# Side-chain edits in a nanobody designed against methyltransferase G

The target is ribosomal RNA small subunit methyltransferase G from Alphaproteobacteria. Its site combines helices and neighbouring loops, with hydrophobic patches set among charged side chains.

Target sequence: MTKNEIIKLYDIKKDKVILIDRYLKHLKKNNTQINLVGRSTLFNAWDRHVSDSLQLTQFIKNKKSKIIDLGTGAGIPGIIISIMGYNNIVMVDSKKKKIEFVKSCLSLLPIKPTLINSRIEDMKKITADFIVARALSPLFKLINYSLFFANNNTTMVFLKGRSVNIEINEAKKKFFFNYNLYKTKTSGDGFVVKIKNIKRK

Starting nanobody (VHH) sequence: QVQLVESGGGLVQAGGSLRLSCAASGSISSDNIMGWYRQAPGKQRELVAAISSEGFTAYADSVKGRFTISRDNAKNTVYLQMNSLKPGDTAVYYCNLIDYLEDGSREYWGQGTQVTVSS

Structure prediction before any mutation:
């Protein structure tokens, strides 16, 4: 999908388009020194990085919901979600250089996500309304990490690729959970996996 | 950059066997899925079998009981033992790797190896 098609699809206002472009420009500049994202994805960054993040916002009706972005990396999806007005977001990554890059984005953007440089295992237990991640780990590992932040009302919303059904079946060997699959609206063969009611077997 | 090299394809009579192998060159993470997809002329590429780094296996219904996927994690190599081959198994077989990195997942494809099953 083109930038203009994505803007139309999500009815993105001009002020938010400017902020997203500012983030992407900063990402492109820093990616030459720090491998934040794959270089080939920078040519179509709206399609590869922005569109899927925007689709996640459709699952989160309340902009005041507490959101955790696991393994935020370059700040995807967390920065895009924050630009779209979701103010109660915590972005976690174990890599100090990734968190430092995201901090540098905050000097350019009128957003204030909470940034945590930690392994998930080392964090204090906090609960969230939504847990988001982009293809960080196999689904069974993402579910395991999410239990640290989940209560009975928590919804997990993950971006996954063509292997999603294989990953669901693998995860079901270790966990009980409810799920729904939604095709992404991008040109890729991606899915959004919405998960609730996780219990260990 | 990871490269996938397939071997073991060829021509075989119906009821015969072949063993495909695919080695990943380069550095891959400890979290990955390796597998085989196939594409017959005029058809879409379809999953044949996959195996995770944890050893979980998945098979297409059309190959269950005839094909066995296995892996050698030390060699980053996946194998497909194909028994009781049928003419309908004729296709180009592609090795696939999904590698889970901290900055996102990467997907790699081999160039493909031809399997032809004669009646």
């Amino acid at each position: 999908m083109t930038k203009n098609e994505i803007i139309k699809l999500y009815d993105i206002k001009k002020d938010k388009v400017i902020l997203i472009d500012r983030y992407l420009k900063h990402l492109k500049k820093n990616n030459t020194q720090i491998n934040l994202v794959g270089r080939s994805t920078l040519f179509n960054a709206w399609d590869r990085h922005v569109s899927d993040s925007l689709q996640l916002t459709q699952f989160i009706k309340n902009k005041k919901s507490k959101i955790i972005d696991l393994g935020t990396g370059a700040g995807i999806p967390g920065i895009i979600i924050s630009i779209m007005g979701y103010n109660n977001i915590v972005m976690v990554d174990s890599k100090k250089k990734k968190i430092e890059f995201v901090k540098s984005c905050l000097s350019l953007l009128p957003i204030k996500p909470t940034l945590i440089n930690s392994r998930i295992e080392d964090m204090k237990k906090i609960t969230a309304d939504f847990i988001v991640a982009r293809a960080l780990s196999p689904l069974f590992k993402l579910i395991n990490y999410s239990l640290f932040f989940a209560n009975n009302n928590t919804t997990m919303v993950f971006l996954k690729g063509r292997s999603v059904n294989i990953e669901i079946n693998e995860a079901k060997k270790k966990f009980f959970f409810n799920y729904n699959l939604y095709k992404t609206k991008t040109s890729g063969d991606g899915f959004v996996v919405k998960i609730k009611n996780i219990k260990r077997k | 950059q990871v490269q996938l090299v397939e071997s073991g394809g060829g021509l075989v009579q119906a009821g015969g066997s072949l063993r495909l192998s695919c080695a990943a060159s380069g550095s891959i993470s400890s979290d990955n899925i390796m597998g085989w997809y196939r594409q017959a002329p005029g058809k879409q590429r379809e999953l044949v079998a996959a195996i995770s780094s944890e050893g979980f296996t998945a098979y297409a219904d059309s190959v269950k009981g005839r094909f066995t996927i296995s892996r050698d994690n030390a060699k980053n190599t996946v194998y497909l033992q194909m028994n009781s081959l049928k003419p309908g198994d004729t296709a180009v077989y592609y090795c696939n790797l999904i590698d889970y990195l901290e900055d996102g997942s990467r997907e790699y494809w081999g160039q493909g190896t031809q399997v032809t099953v004669s009646s």

All structures and binding outcomes here are computed predictions, not measurements. Numbering is sequential along each chain and follows no antibody scheme.

In the starting design, CDR1 meets target Pro138, Lys141 and Glu167, while CDR2 covers Phe140 and the helix from Ile166 to Lys173. CDR3 reaches target Lys95, Ser137, Pro138, Ser163 and Glu167, and framework residues rest against Arg162 and Ile166. This design is the first running best.

## 1. p.Tyr100His

If p.Tyr100His were made in CDR3, predicted binding would be severely compromised. Tyr100 lies against target Ser137, Pro138 and Glu167 and hydrogen-bonds to Ser163 and Glu167. The variant has no reliable placement on the target, perhaps because the smaller ring cannot span this surface.

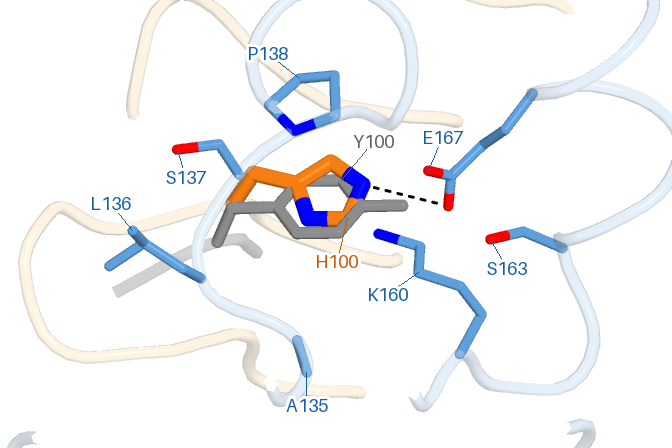
Binder edit p.Tyr100His, with the old side chain gray, the new one orange, and target residues including Ser137, Pro138 and Glu167 blue. The close-ups each come from a single predicted structure, whose polar contacts are dashed; the description keeps to bonds found in a majority of the models.

## 2. p.Ser52Asp

The expected effect of p.Ser52Asp in CDR2 is that binding gets much weaker. Ser52 hydrogen-bonds to target Glu170. Aspartate would replace that donor with a negative charge beside another, which may explain why no dependable complex emerges.

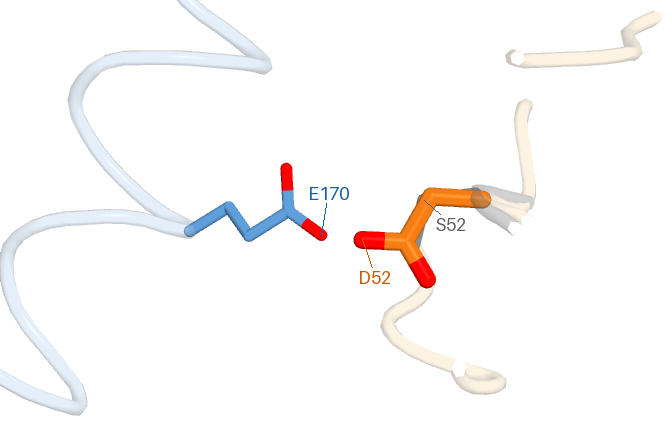
Edit p.Ser52Asp beside target Glu170, with the variant laid onto the earlier design's pose.

## 3. p.Phe56Met

The CDR2 edit p.Phe56Met is worth a look, because it impairs predicted binding. Methionine keeps the ring's contacts with target Ile166, Asn169, Glu170 and Lys173, but the surroundings shift. Binder Asp31, Leu47 and Glu54 lose packing against target Lys141, Ile166 and Phe140, respectively. Binder Ile33 gains contact with Ile166, while Glu54 nears the like-charged target Glu170. A flexible chain seems to seat the binder less well than the ring.

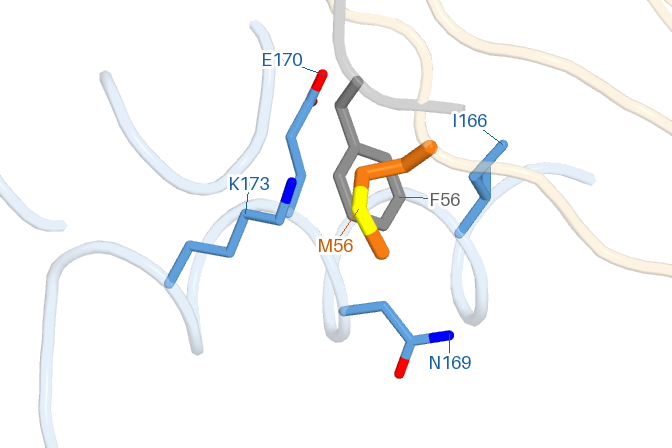
Edit p.Phe56Met with target Ile166, Asn169, Glu170 and Lys173.

## 4. p.Asp31Glu

If p.Asp31Glu were made in CDR1, modelled binding would suffer greatly. Asp31 touches target Pro138 and forms a salt bridge with Lys141. Glutamate keeps the charge, yet the variant's position is uncertain, suggesting that length matters here too.

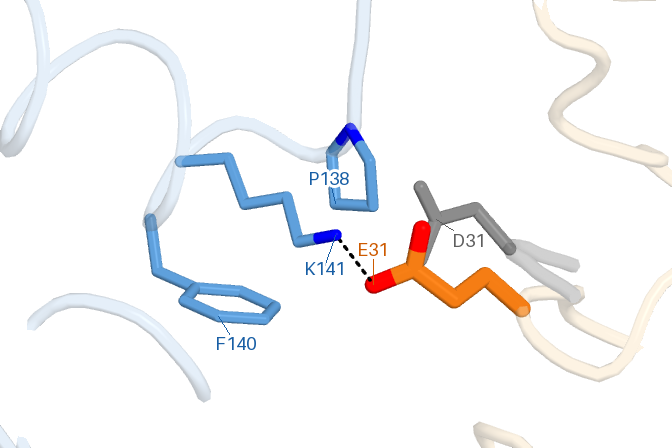
Edit p.Asp31Glu with target Pro138, Phe140 and Lys141.

## 5. p.Phe56Tyr

The predicted effect of p.Phe56Tyr is much weaker binding. Only a hydroxyl is added to the ring that lies along the target helix, but no convincing complex results. The hydroxyl may crowd the helix or be costly to remove from water.

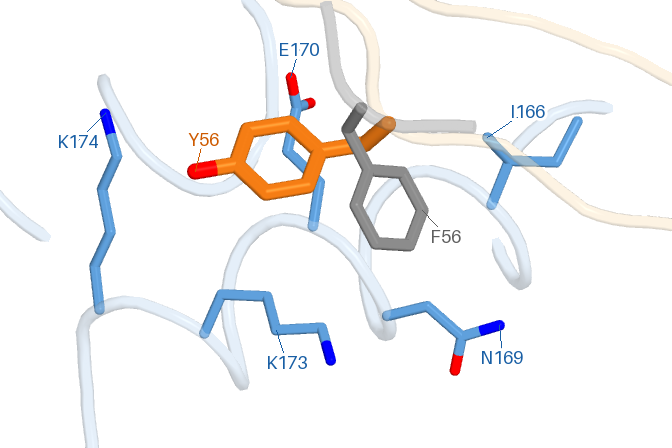
Edit p.Phe56Tyr with target Ile166, Glu170, Lys173 and Lys174.

## 6. p.Ile33Asn

The CDR1 edit p.Ile33Asn merits attention, because it sharply reduces computed binding. Ile33 rests against target Glu167, whereas the asparagine variant cannot be placed with confidence. Nonpolar packing may be more useful here than a polar partner for the glutamate.

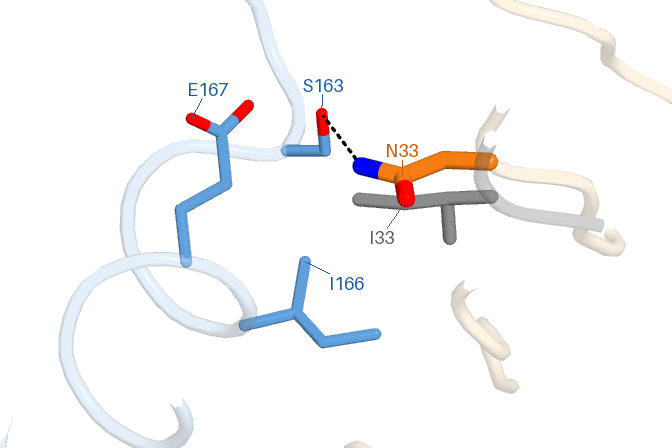
Edit p.Ile33Asn with target Ser163, Ile166 and Glu167.

## 7. p.Phe56Gln

If p.Phe56Gln were made, binding would be expected to fall steeply. No trustworthy arrangement is found for this variant. A polar amide is probably a poor substitute for a ring that covers target Ile166 and the neighbouring helix side chains.

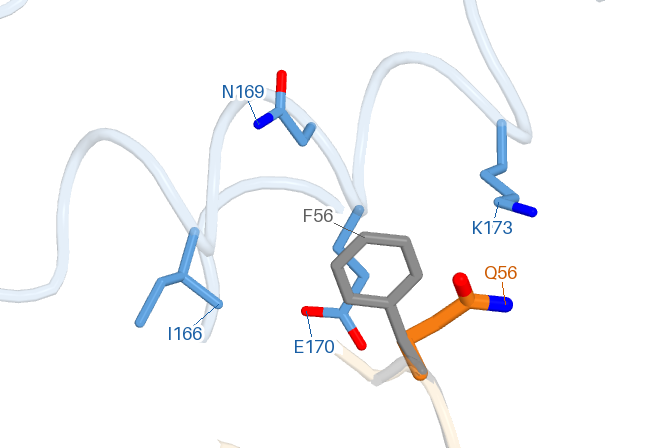
Edit p.Phe56Gln, laid onto the earlier design's pose, with target Ile166, Asn169, Glu170 and Lys173.

## 8. p.Phe56Leu

The computed effect of p.Phe56Leu is that binding gets far weaker. Leucine is hydrophobic, but the variant finds no well-defined position on the target. Together with methionine, tyrosine and glutamine, this suggests that the helix face suits a side chain both flat and nonpolar.

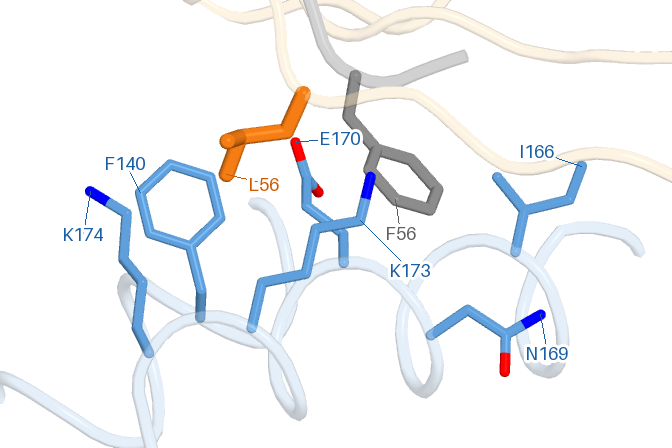
Edit p.Phe56Leu with target Phe140, Ile166, Glu170 and Lys173.

## 9. p.Tyr100Trp

The edit p.Tyr100Trp is worth a look, because it improves predicted binding. Tryptophan gives up the hydrogen bonds to target Ser163 and Glu167, keeps the packing against Ser137, Pro138 and Glu167, and also reaches Ala135. Given the histidine result, ring area seems to count for more than those bonds. This variant becomes the running best.

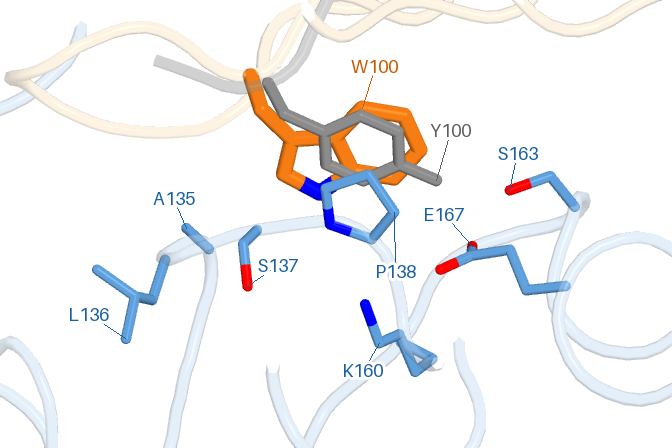
Edit p.Tyr100Trp with target Ala135, Ser137, Pro138, Ser163 and Glu167.

## 10. p.Ser52Gly

If p.Ser52Gly were added to the running best, predicted binding would be badly compromised. Glycine loses the hydrogen bond to target Glu170 and makes no lasting contact in its place. Since aspartate also fares poorly, the serine hydroxyl appears important, although glycine may loosen the loop as well.

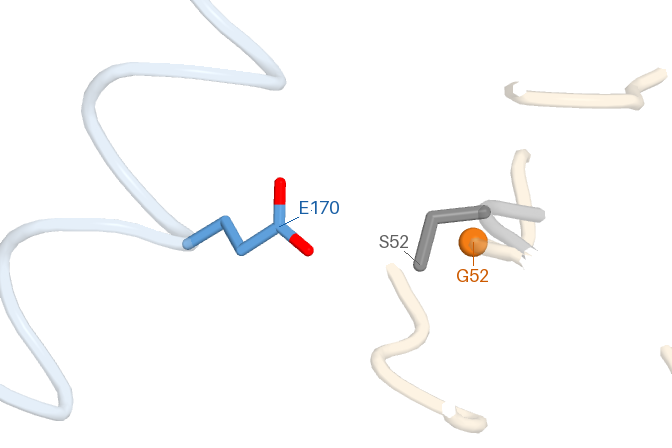
Edit p.Ser52Gly with target Glu170.

## 11. p.Asp31Glu

The expected effect of p.Asp31Glu, now alongside binder Trp100, is much weaker binding. Glutamate retains the salt bridge to target Lys141 but loses Pro138. Elsewhere, binder Phe56 leaves target Asn169, and binder Ile33 gains Ile166. The shorter aspartate apparently allows charge pairing and close packing together.

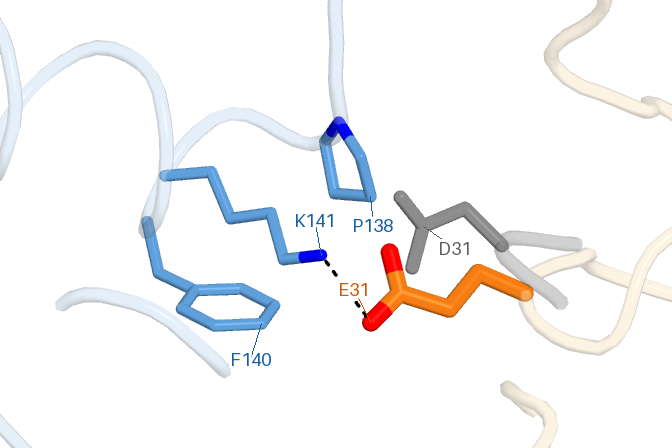
Edit p.Asp31Glu beside target Pro138, Phe140 and Lys141.

## 12. p.Glu54Tyr

The CDR2 edit p.Glu54Tyr merits attention, because it strengthens modelled binding. In the running best, Glu54 touches target Phe140 and forms a salt bridge with Lys174, but sits near the like-charged Glu170. Tyrosine keeps the Phe140 contact and hydrogen-bonds to target Lys141, while binder Trp100 gains a hydrogen bond to the backbone of target Ser137. Aromatic packing, the new bonds and relief of repulsion plausibly outweigh the lost salt bridge. The edit is carried forward.

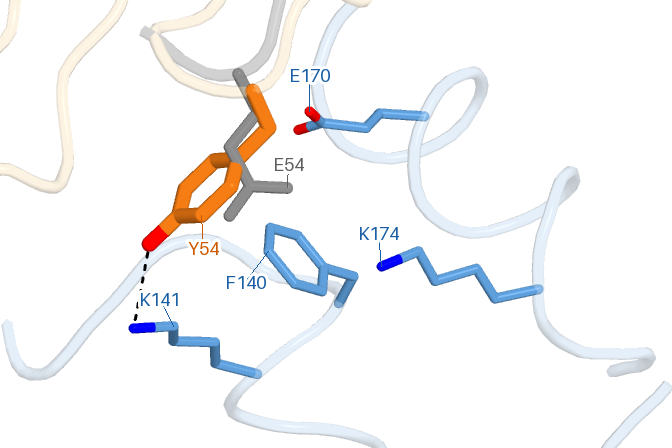
Edit p.Glu54Tyr with target Phe140, Lys141, Glu170 and Lys174.

## 13. p.Tyr54Val

If p.Tyr54Val were made, computed binding would drop sharply. Valine loses target Phe140 and Lys141 and only grazes Glu170, and binder Phe56 comes away from target Ile166 and Asn169. Removing the original negative charge is thus apparently not enough: the side chain probably has to reach Phe140, as both glutamate and tyrosine do. Tyr54 stays.

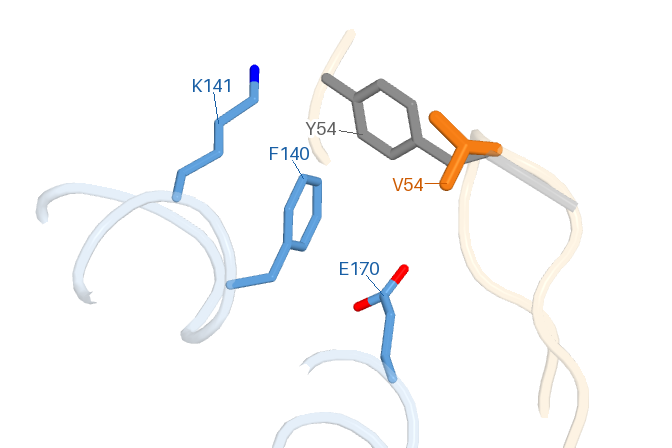
Edit p.Tyr54Val with target Phe140, Lys141 and Glu170.

## 14. p.Ile98Thr

The predicted effect of p.Ile98Thr in CDR3 is that binding gets stronger. Isoleucine sits against target Ser163, whereas threonine hardly meets it, and binder Ala50 gains contact with target Ile166. The smaller, more polar residue may let the binder settle closer, though the contacts do not clearly explain the gain. The edit joins the running best.

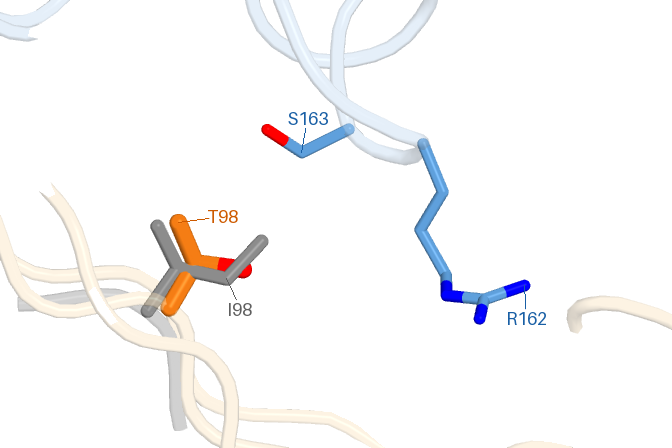
Edit p.Ile98Thr with target Arg162 and Ser163.

## 15. p.Gly104Asp

The CDR3 edit p.Gly104Asp is worth a look, because it weakens predicted binding. Gly104 merely brushes target Ala135, while aspartate forms a salt bridge with target Arg134. Binder Trp100 also gains packing against target Leu136, and binder Asp103 pairs with target Lys98. These added contacts do not account for the loss; the loop may depend on the backbone freedom of glycine. Gly104 is retained.

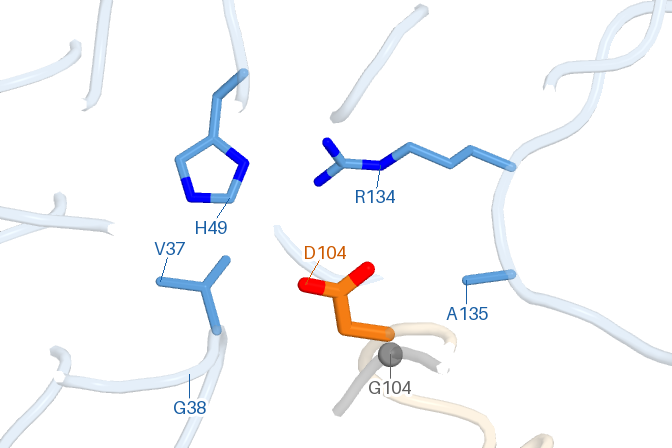
Edit p.Gly104Asp with target Val37, Gly38, His49, Arg134 and Ala135.

## The final design and what the target favors

The overall best design is p.Glu54Tyr + p.Ile98Thr + p.Tyr100Trp. It is predicted to bind far better than the starting design, and its interface is modelled with confidence.

Final sequence: QVQLVESGGGLVQAGGSLRLSCAASGSISSDNIMGWYRQAPGKQRELVAAISSYGFTAYADSVKGRFTISRDNAKNTVYLQMNSLKPGDTAVYYCNLTDWLEDGSREYWGQGTQVTVSS

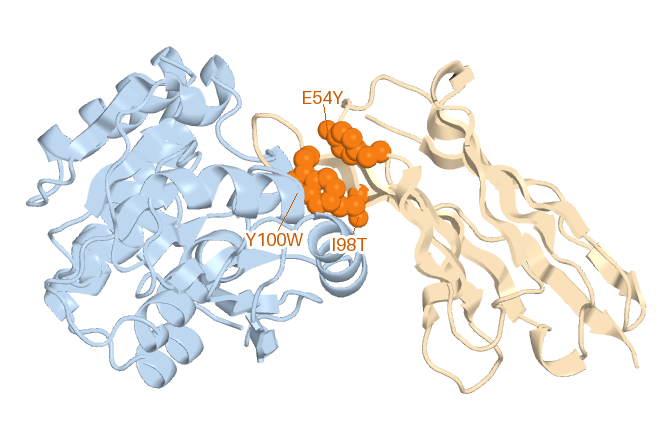
The whole final complex, with the target pale blue, the binder pale orange, and the changed side chains Tyr54, Thr98 and Trp100 as orange spheres.

The predictions favor an interface carried by aromatic binder residues, each matched to its own surface. Position 56 prefers phenylalanine along the target helix from Ile166 to Lys173. Position 100 prefers the broad ring of tryptophan over target Ala135, Ser137, Pro138 and Glu167. Position 54 prefers tyrosine, which reaches both Phe140 and Lys141 on the target.

Around these rings, the favored binder residues are compact: Asp31 for target Lys141 and Pro138, Ser52 for target Glu170, threonine at 98, isoleucine at 33 and glycine at 104. In the final model, binder Leu47, Ala50 and Ala58 also surround target Ile166, binder Tyr37, Glu107 and Trp109 hold target Arg162, and binder Glu102 pairs with target Lys95, although no variant tests these positions.

The predictions disfavor an acid or glycine at binder position 52, a longer acid at 31, asparagine at 33, smaller side chains at 54 and 100, and every replacement tried for Phe56. They also caution against judging an edit by polar bonds alone, since a design can lose a salt bridge and improve in predicted binding, or gain one and decline.